Client: The target is a bacterial 2,3-dehydroadipyl-CoA hydratase: MALTTYDRMDYYTVVCGRKESSNVSRTFPKPVIAAVEGLALGGGCEIMMACDIVVAAASARIGVPEVKLGVIPGGGGTQRLIQAIGKPKAMALLLSGDLIPAEQAGEWGLVSRVVPDGQALIEATALAQRIAANSPLAVALAKDAALQALETSLAQGLEHEKRNFYVAIHSADSREGQSAFLGKRTPEFTGE

The starting minibinder is: DPLDSLDFPYRIKYETGGSRFELRAYHVGESVAIIDLEQDSENISFDEEFLEQFDKLFEAAAE

This is the structural model for those sequences.
Amino acid sequence: MALTTYDRMDYYTVVCGRKESSNVSRTFPKPVIAAVEGLALGGGCEIMMACDIVVAAASARIGVPEVKLGVIPGGGGTQRLIQAIGKPKAMALLLSGDLIPAEQAGEWGLVSRVVPDGQALIEATALAQRIAANSPLAVALAKDAALQALETSLAQGLEHEKRNFYVAIHSADSREGQSAFLGKRTPEFTGE
Amino acid sequence: DPLDSLDFPYRIKYETGGSRFELRAYHVGESVAIIDLEQDSENISFDEEFLEQFDKLFEAAAE
């Protein structure tokens, strides 16, 4: 398969959750929603866990079974699984290679929503539309601030949150959002 | 209809030894991405050919 530059989504942002770019102010991470209908195994599970939100069909099966092949998850699975569901549950999956059904993944917090089969993309799209109706700047700043919790102390994370809050509150989108609220109209955000 | 708003810019297909993997990526509006993951194989093995295709996607995205 080959991709052209104008046909590409930023795969680094999708897989890693952040983008490095010369235009930092325009490269705040966008939300990424995974829609899963069938299996999310090994590398598929790792891609799923690199996304911000996961919508899975009821019949989906999820796992990181690489130990069954004498290897380990190499795309972040050992790290993201523990962060998502805690050490005891993550170790059970990582060390056995067992798969879990979508319902259990939802109960453990590995999956955000479980929906009927055939509905994962439809529901992911509906959620994406609700997020896209908000300020792109505010959404990006909220995601960036939240992700600091995975890598910093609470005190450091709260300092980062404060910085992002001051960027957001002084934005054109903040003024539009407040004006639209007072005027009982739908806001028109620009991302500035 | 929510699906009417999807742009479909990127697609990866991989199939070998009874394993099938397809990743489709969409933009929704200006600010949200969806990754539609389909993996139909009961076989969990990914070989060197798959890993090379996956790495090429990162290289292409960096351009």
């Amino acid at each position: 398969m080959a991709l052209t530059t104008y046909d590409r989504m930023d795969y680094y942002t999708v897989v890693c959750g952040r983008k490095e770019s010369s235009n930092v102010s325009r490269t705040f991470p966008k939300p990424v929603i995974a829609a899963v209908e069938g299996l999310a195994l090994g590398g598929g599970c790792e891609i799923m866990m690199a996304c911000d939100i996961v919508v899975a069909a009821a019949s989906a099966r999820i796992g990181v079974p690489e130990v069954k092949l004498g290897v380990i998850p190499g795309g972040g699975g050992t790290q993201r699984l523990i962060q998502a569901i805690g050490k005891p549950k993550a170790m059970a999956l990582l060390l056995s290679g067992d798969l879990i059904p979508a319902e259990q993944a939802g109960e453990w917090g590995l999956v955000s929503r479980v929906v009927p089969d055939g509905q994962a993309l439809i529901e992911a799209t509906a959620l994406a539309q609700r997020i896209a109706a908000n300020s792109p700047l505010a959404v990006a700043l909220a995601k960036d601030a939240a992700l600091q919790a995975l890598e910093t102390s609470l005190a450091q994370g709260l300092e980062h949150e404060k910085r992002n809050f001051y960027v957001a509150i002084h934005s054109a989108d903040s003024r539009e959002g407040q004006s639209a609220f007072l005027g009982k109209r739908t806001p028109e955000f620009t991302g500035e | 209809d929510p699906l009417d708003s999807l742009d479909f810019p990127y697609r990866i297909k991989y199939e070998t030894g009874g394993s099938r993997f397809e990743l489709r990526a969409y933009h929704v509006g200006e600010s949200v991405a969806i990754i539609d993951l389909e993996q139909d194989s009961e076989n969990i093995s990914f070989d060197e050919e798959f890993l090379e295709q996956f790495d090429k996607l990162f290289e292409a995205a960096a351009e």

Consultant: All structures and effects on binding here are a model's predictions, not measurements.

Client: Tell me whether S31→N + D36→E + A60→W affects how the binder binds the target.

Consultant: It seems to: predicted binding improves greatly. N31 keeps serine's contact with target P136 and also reaches A132. E36 lies against target L121, as aspartate does, and neither residue at 60 makes steady contact. The pose shifts too, so no single mutation can take the credit. All three carry forward as the incumbent, the best design so far.

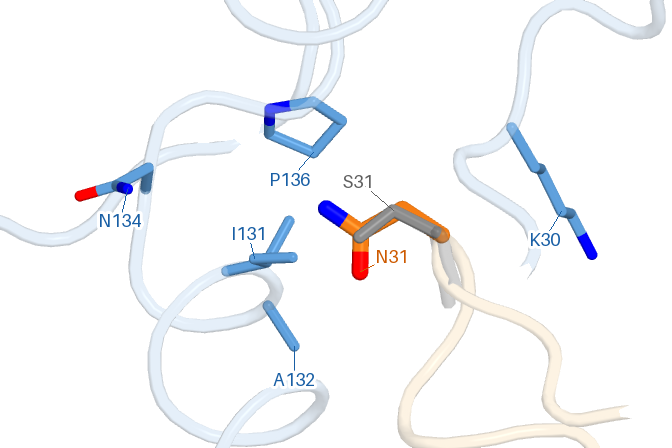
S31→N near target A132 and P136, with the old side chain gray, the new one orange and target residues blue. Each close-up shows one of several predicted models, with close polar atoms joined by dashes; a bond that most other predictions lack is treated as absent in the text.

Client: Does A33→G weaken or strengthen binding?

Consultant: It strengthens predicted binding, by a wide margin. Either residue, in the binder's third strand, forms backbone hydrogen bonds with target P31 and I33. The gains come elsewhere: binder V32 meets target P31, while binder F54 and D55 engage target V14. Losing the methyl group may let the strand and helix settle better. G33 joins the incumbent.

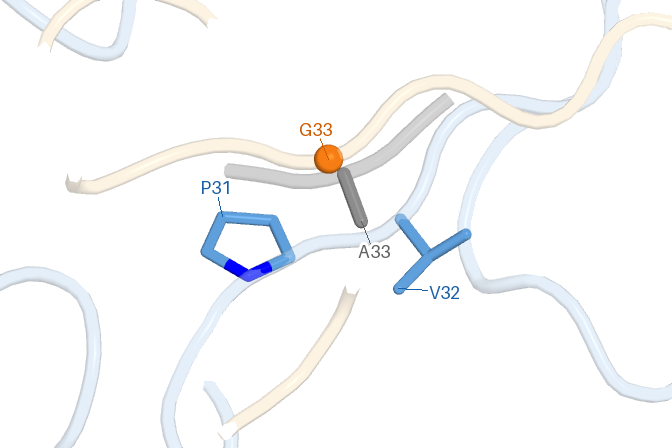
A33→G beside target P31 and V32.

Client: Is V28→L a neutral change?

Consultant: No, it's predicted to be very detrimental. On the second strand, leucine keeps valine's contacts with target A128 and Q129 and adds T125. But binder F46 loses target I47, and binder F54 loses target V14. The longer side chain may nudge the binder out of position.

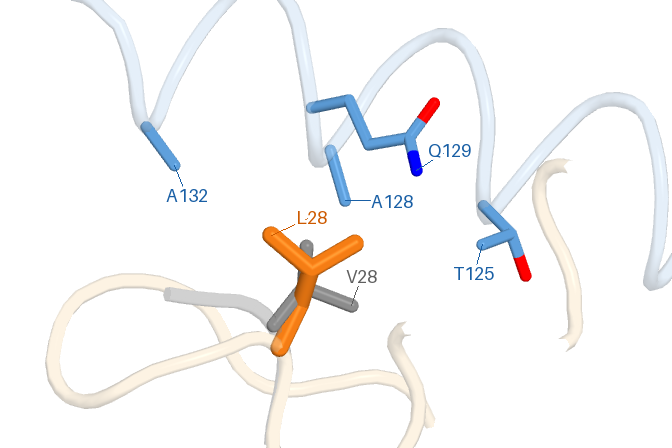
V28→L beside target T125, A128 and Q129.

Client: Suppose F21→L + E36→F + F54→Y were introduced. What would happen?

Consultant: Binding would probably weaken sharply. L21 gives up the phenyl ring's packing against target G44 and I47. In the helix, Y54 keeps target I47 but trades V14 and V15 for C16. F36 adds target A35 and E37. The lost hydrophobic packing is a plausible cause, though the mutations can't be separated.

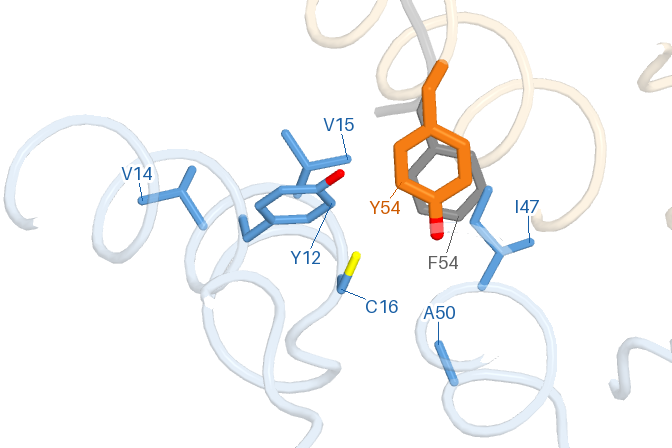
F54→Y among target V14, V15, C16 and I47.

Client: Say whether E36→M + S41→L + A62→M raises binding.

Consultant: It doesn't; predicted binding falls steeply. M36 adds target A35, and loop position 41 only grazes target L39 either way. M62 keeps its backbone bond to target K30 but swaps F28 for P29 and V32. Binder P2 and S5 lose contacts with the target's T125–Q129 helical stretch, which may outweigh the new packing.

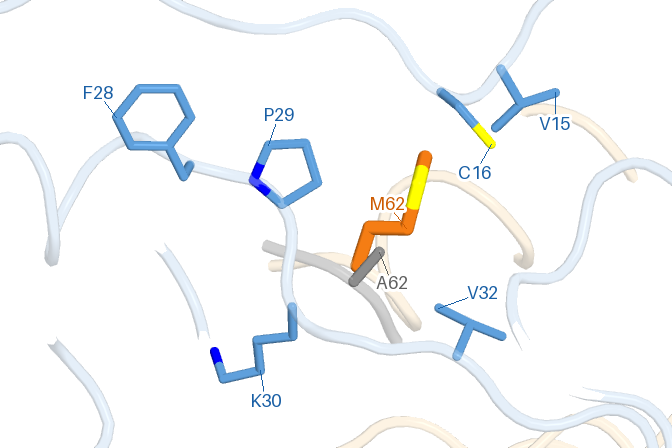
A62→M near target F28, P29, K30 and V32.

Client: Would Q39→I + E52→V + F54→V be a step backward?

Consultant: Yes, modelled binding worsens considerably. Glutamine's amide hydrogen-bonds to the backbone of target L41, which isoleucine's side chain cannot do. The smaller V54 keeps target I47 but loses V14 and V15. V52 gains a contact with target R8, apparently too little to compensate.

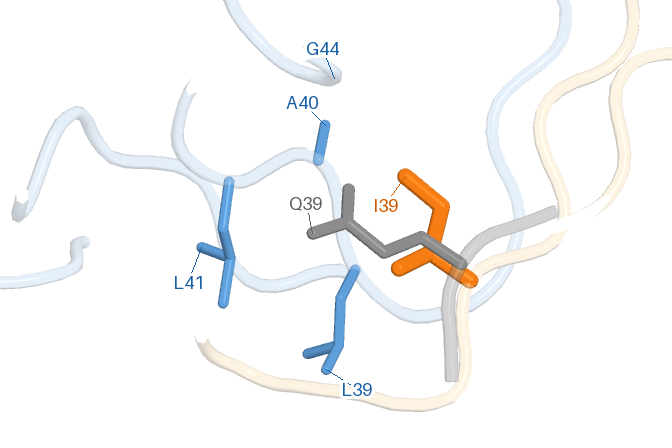
Q39→I beside target L39 and L41.

Client: Tell me whether F46→H + F54→N + F58→W affects binding.

Consultant: It seems to: predicted binding weakens greatly, and the pose moves. H46 leaves target G43 and I47 for E66 and V71, and N54 has no steady partner. W58 touches target V15 in place of V14, F28 and V32. The phenylalanines probably suit this hydrophobic surface better than polar or bulkier replacements.

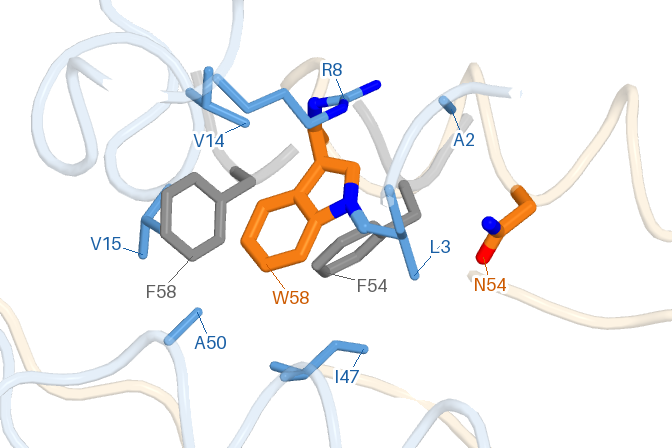
F58→W + F54→N near target V14, V15 and I47, with the old binder laid onto the new pose.

Client: Does E36→Y weaken or strengthen binding?

Consultant: It weakens it markedly in the prediction. Tyrosine keeps target L121 and adds A35 and E37, yet binder P2 and S5 again lose contacts along the target helix. The ring may gain local packing by displacing the binder's N-terminal loop.

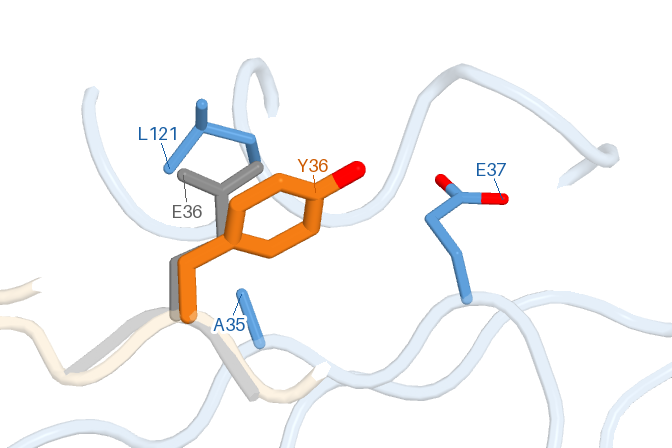
E36→Y beside target A35, E37 and L121.

Client: Is P2→I neutral as far as binding goes?

Consultant: Yes, it's predicted to be about neutral. Both nonpolar side chains rest on target I122, T125 and A126, and isoleucine's extra reach to Q129 brings no clear benefit. The incumbent keeps proline.

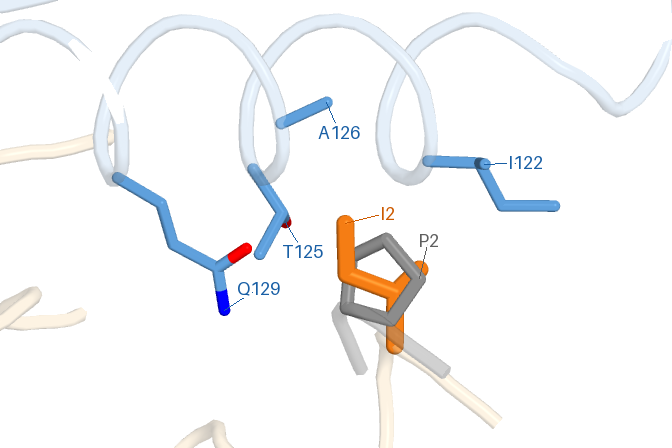
P2→I against target I122, T125, A126 and Q129.

Client: Suppose I35→V were introduced. What then?

Consultant: Binding would probably drop substantially. Valine preserves the backbone bonds to target I33 and A35 and the packing on target V32, even adding C51. But binder F46 loses target I47, and binder F54 and D55 lose their packing and hydrogen bond to target V14. Isoleucine's extra carbon may help seat the binder, though the local contacts don't show how.

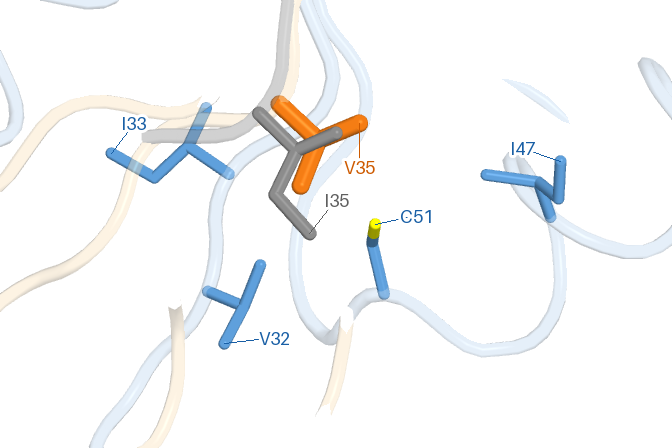
I35→V among target V32, I33, I47 and C51.

Client: Say whether E30→I raises binding.

Consultant: It doesn't; it lowers predicted binding a great deal. This loop residue gains packing on target P136 but loses a backbone hydrogen bond with target K30, and binder V32 loses target P31. A branched hydrophobic residue may reshape the turn into the third strand.

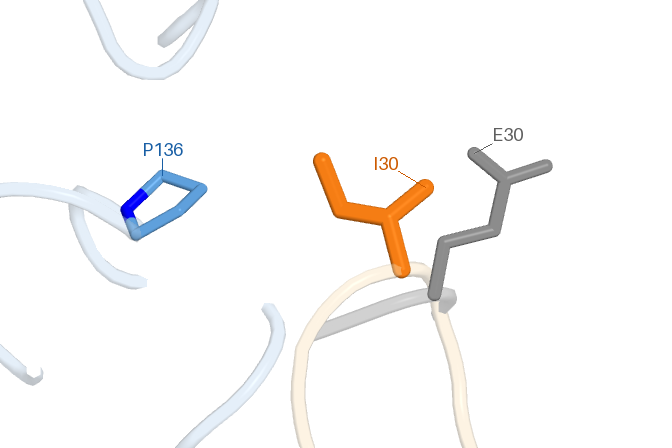
E30→I beside target P136.

Client: Would L23→W + G33→I + E36→V be a step backward?

Consultant: Yes, expected binding plainly worsens. W23 still touches target I47, and V36 target L121. Isoleucine at 33 keeps the backbone bonds and adds target K30 and V32. However, binder F21 and F46 both lose target I47. Added bulk at 23 or 33 could be responsible.

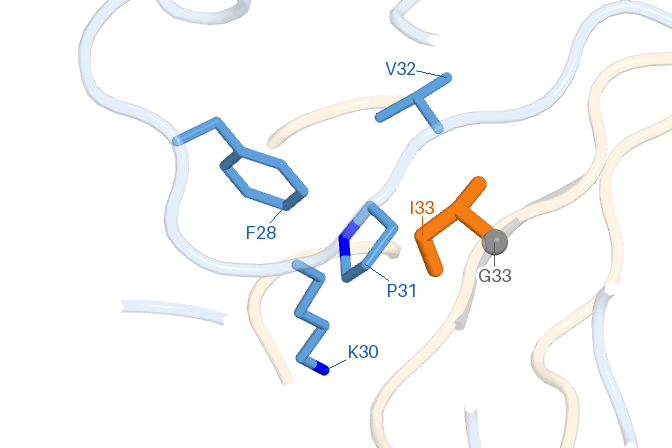
G33→I near target K30, P31 and V32.

Client: Tell me whether E48→D affects binding.

Consultant: It doesn't appear to in the prediction. The shorter aspartate loses glutamate's salt bridge to target R8, which suggests this pairing contributes little. E48 stays.

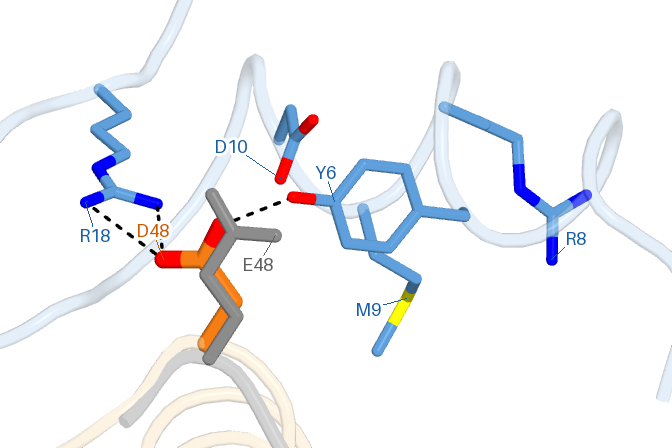
E48→D near target R8.

Client: Does E52→Q + A62→D + E63→D weaken or strengthen binding?

Consultant: It weakens predicted binding severely. Position 52 makes no steady contact either way. D62 only brushes target F28 and loses alanine's backbone bond to target K30. D63 loses glutamate's salt bridge to target R26, along with F28 and K30. The binder's C-terminus seems to come loose, perhaps because aspartate is too polar at 62 or too short at 63.

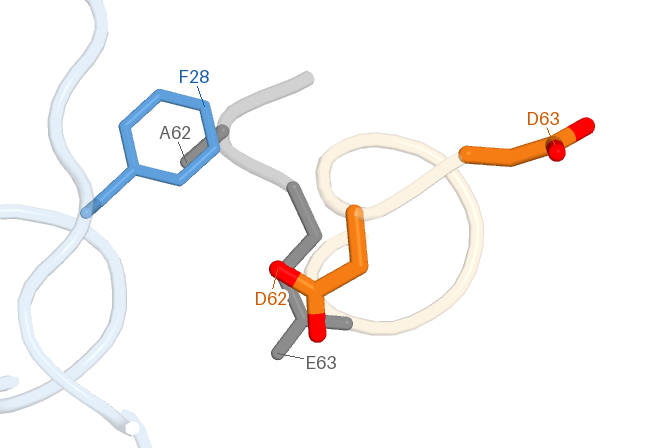
A62→D + E63→D near target F28, with the old binder laid onto the new pose.

Client: Is E36→D a neutral change?

Consultant: No, it's predicted to be highly detrimental. Aspartate still touches target L121, but the pose shifts: binder F46 loses target I47, and binder F54 and D55 come away from target V14. The charge is unchanged, so glutamate's length probably matters. This hints that D36→E contributes to the first variant's gain.

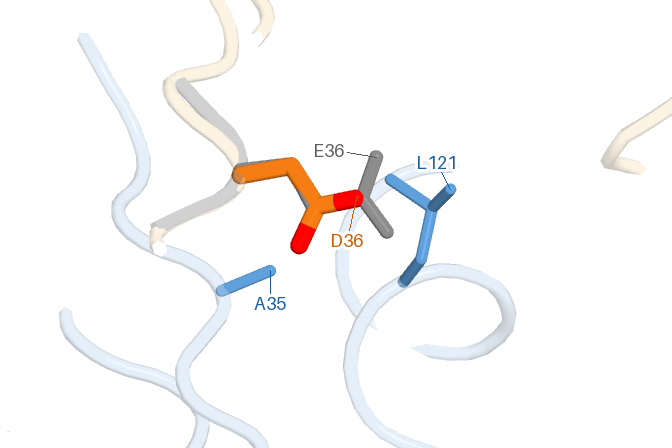
E36→D beside target A35 and L121.

Client: Which design is best overall?

Consultant: The incumbent, S31→N + A33→G + D36→E + A60→W, which has a confidently modelled interface and far better predicted binding than the start: DPLDSLDFPYRIKYETGGSRFELRAYHVGENVGIIELEQDSENISFDEEFLEQFDKLFEWAAE

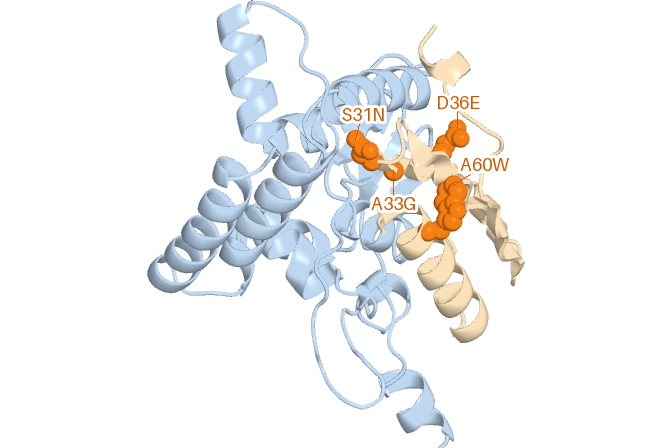
The final complex, with the target pale blue, the binder pale orange and side chains that differ from the start as orange spheres.

Client: What does this target want from a binder?

Consultant: The predictions favor a strand that pairs through its backbone with target P31, I33 and A35. Along it they prefer glycine at binder position 33, isoleucine at 35 and glutamate at 36, with Q39 available to hydrogen-bond to target L41.

Nonpolar packing flanks that strand. Binder L3, L6, V28, V32 and I34 cover the target helix from L121 to A132, while F21, F46, F54 and F58 cover the surface around target I47, V14 and F28. Binder E30, A62 and E63 hold target K30, with E63 also pairing with R26. The evidence for the phenylalanines, Q39 and the C-terminus comes only from combined mutations.

Positions 2 and 48 tolerate the substitutions tried. The predictions argue against leucine at 28, isoleucine at 30, valine at 35, and tyrosine or aspartate at 36. A new local contact often comes with losses elsewhere, so they favor side chains that leave the whole interface seated.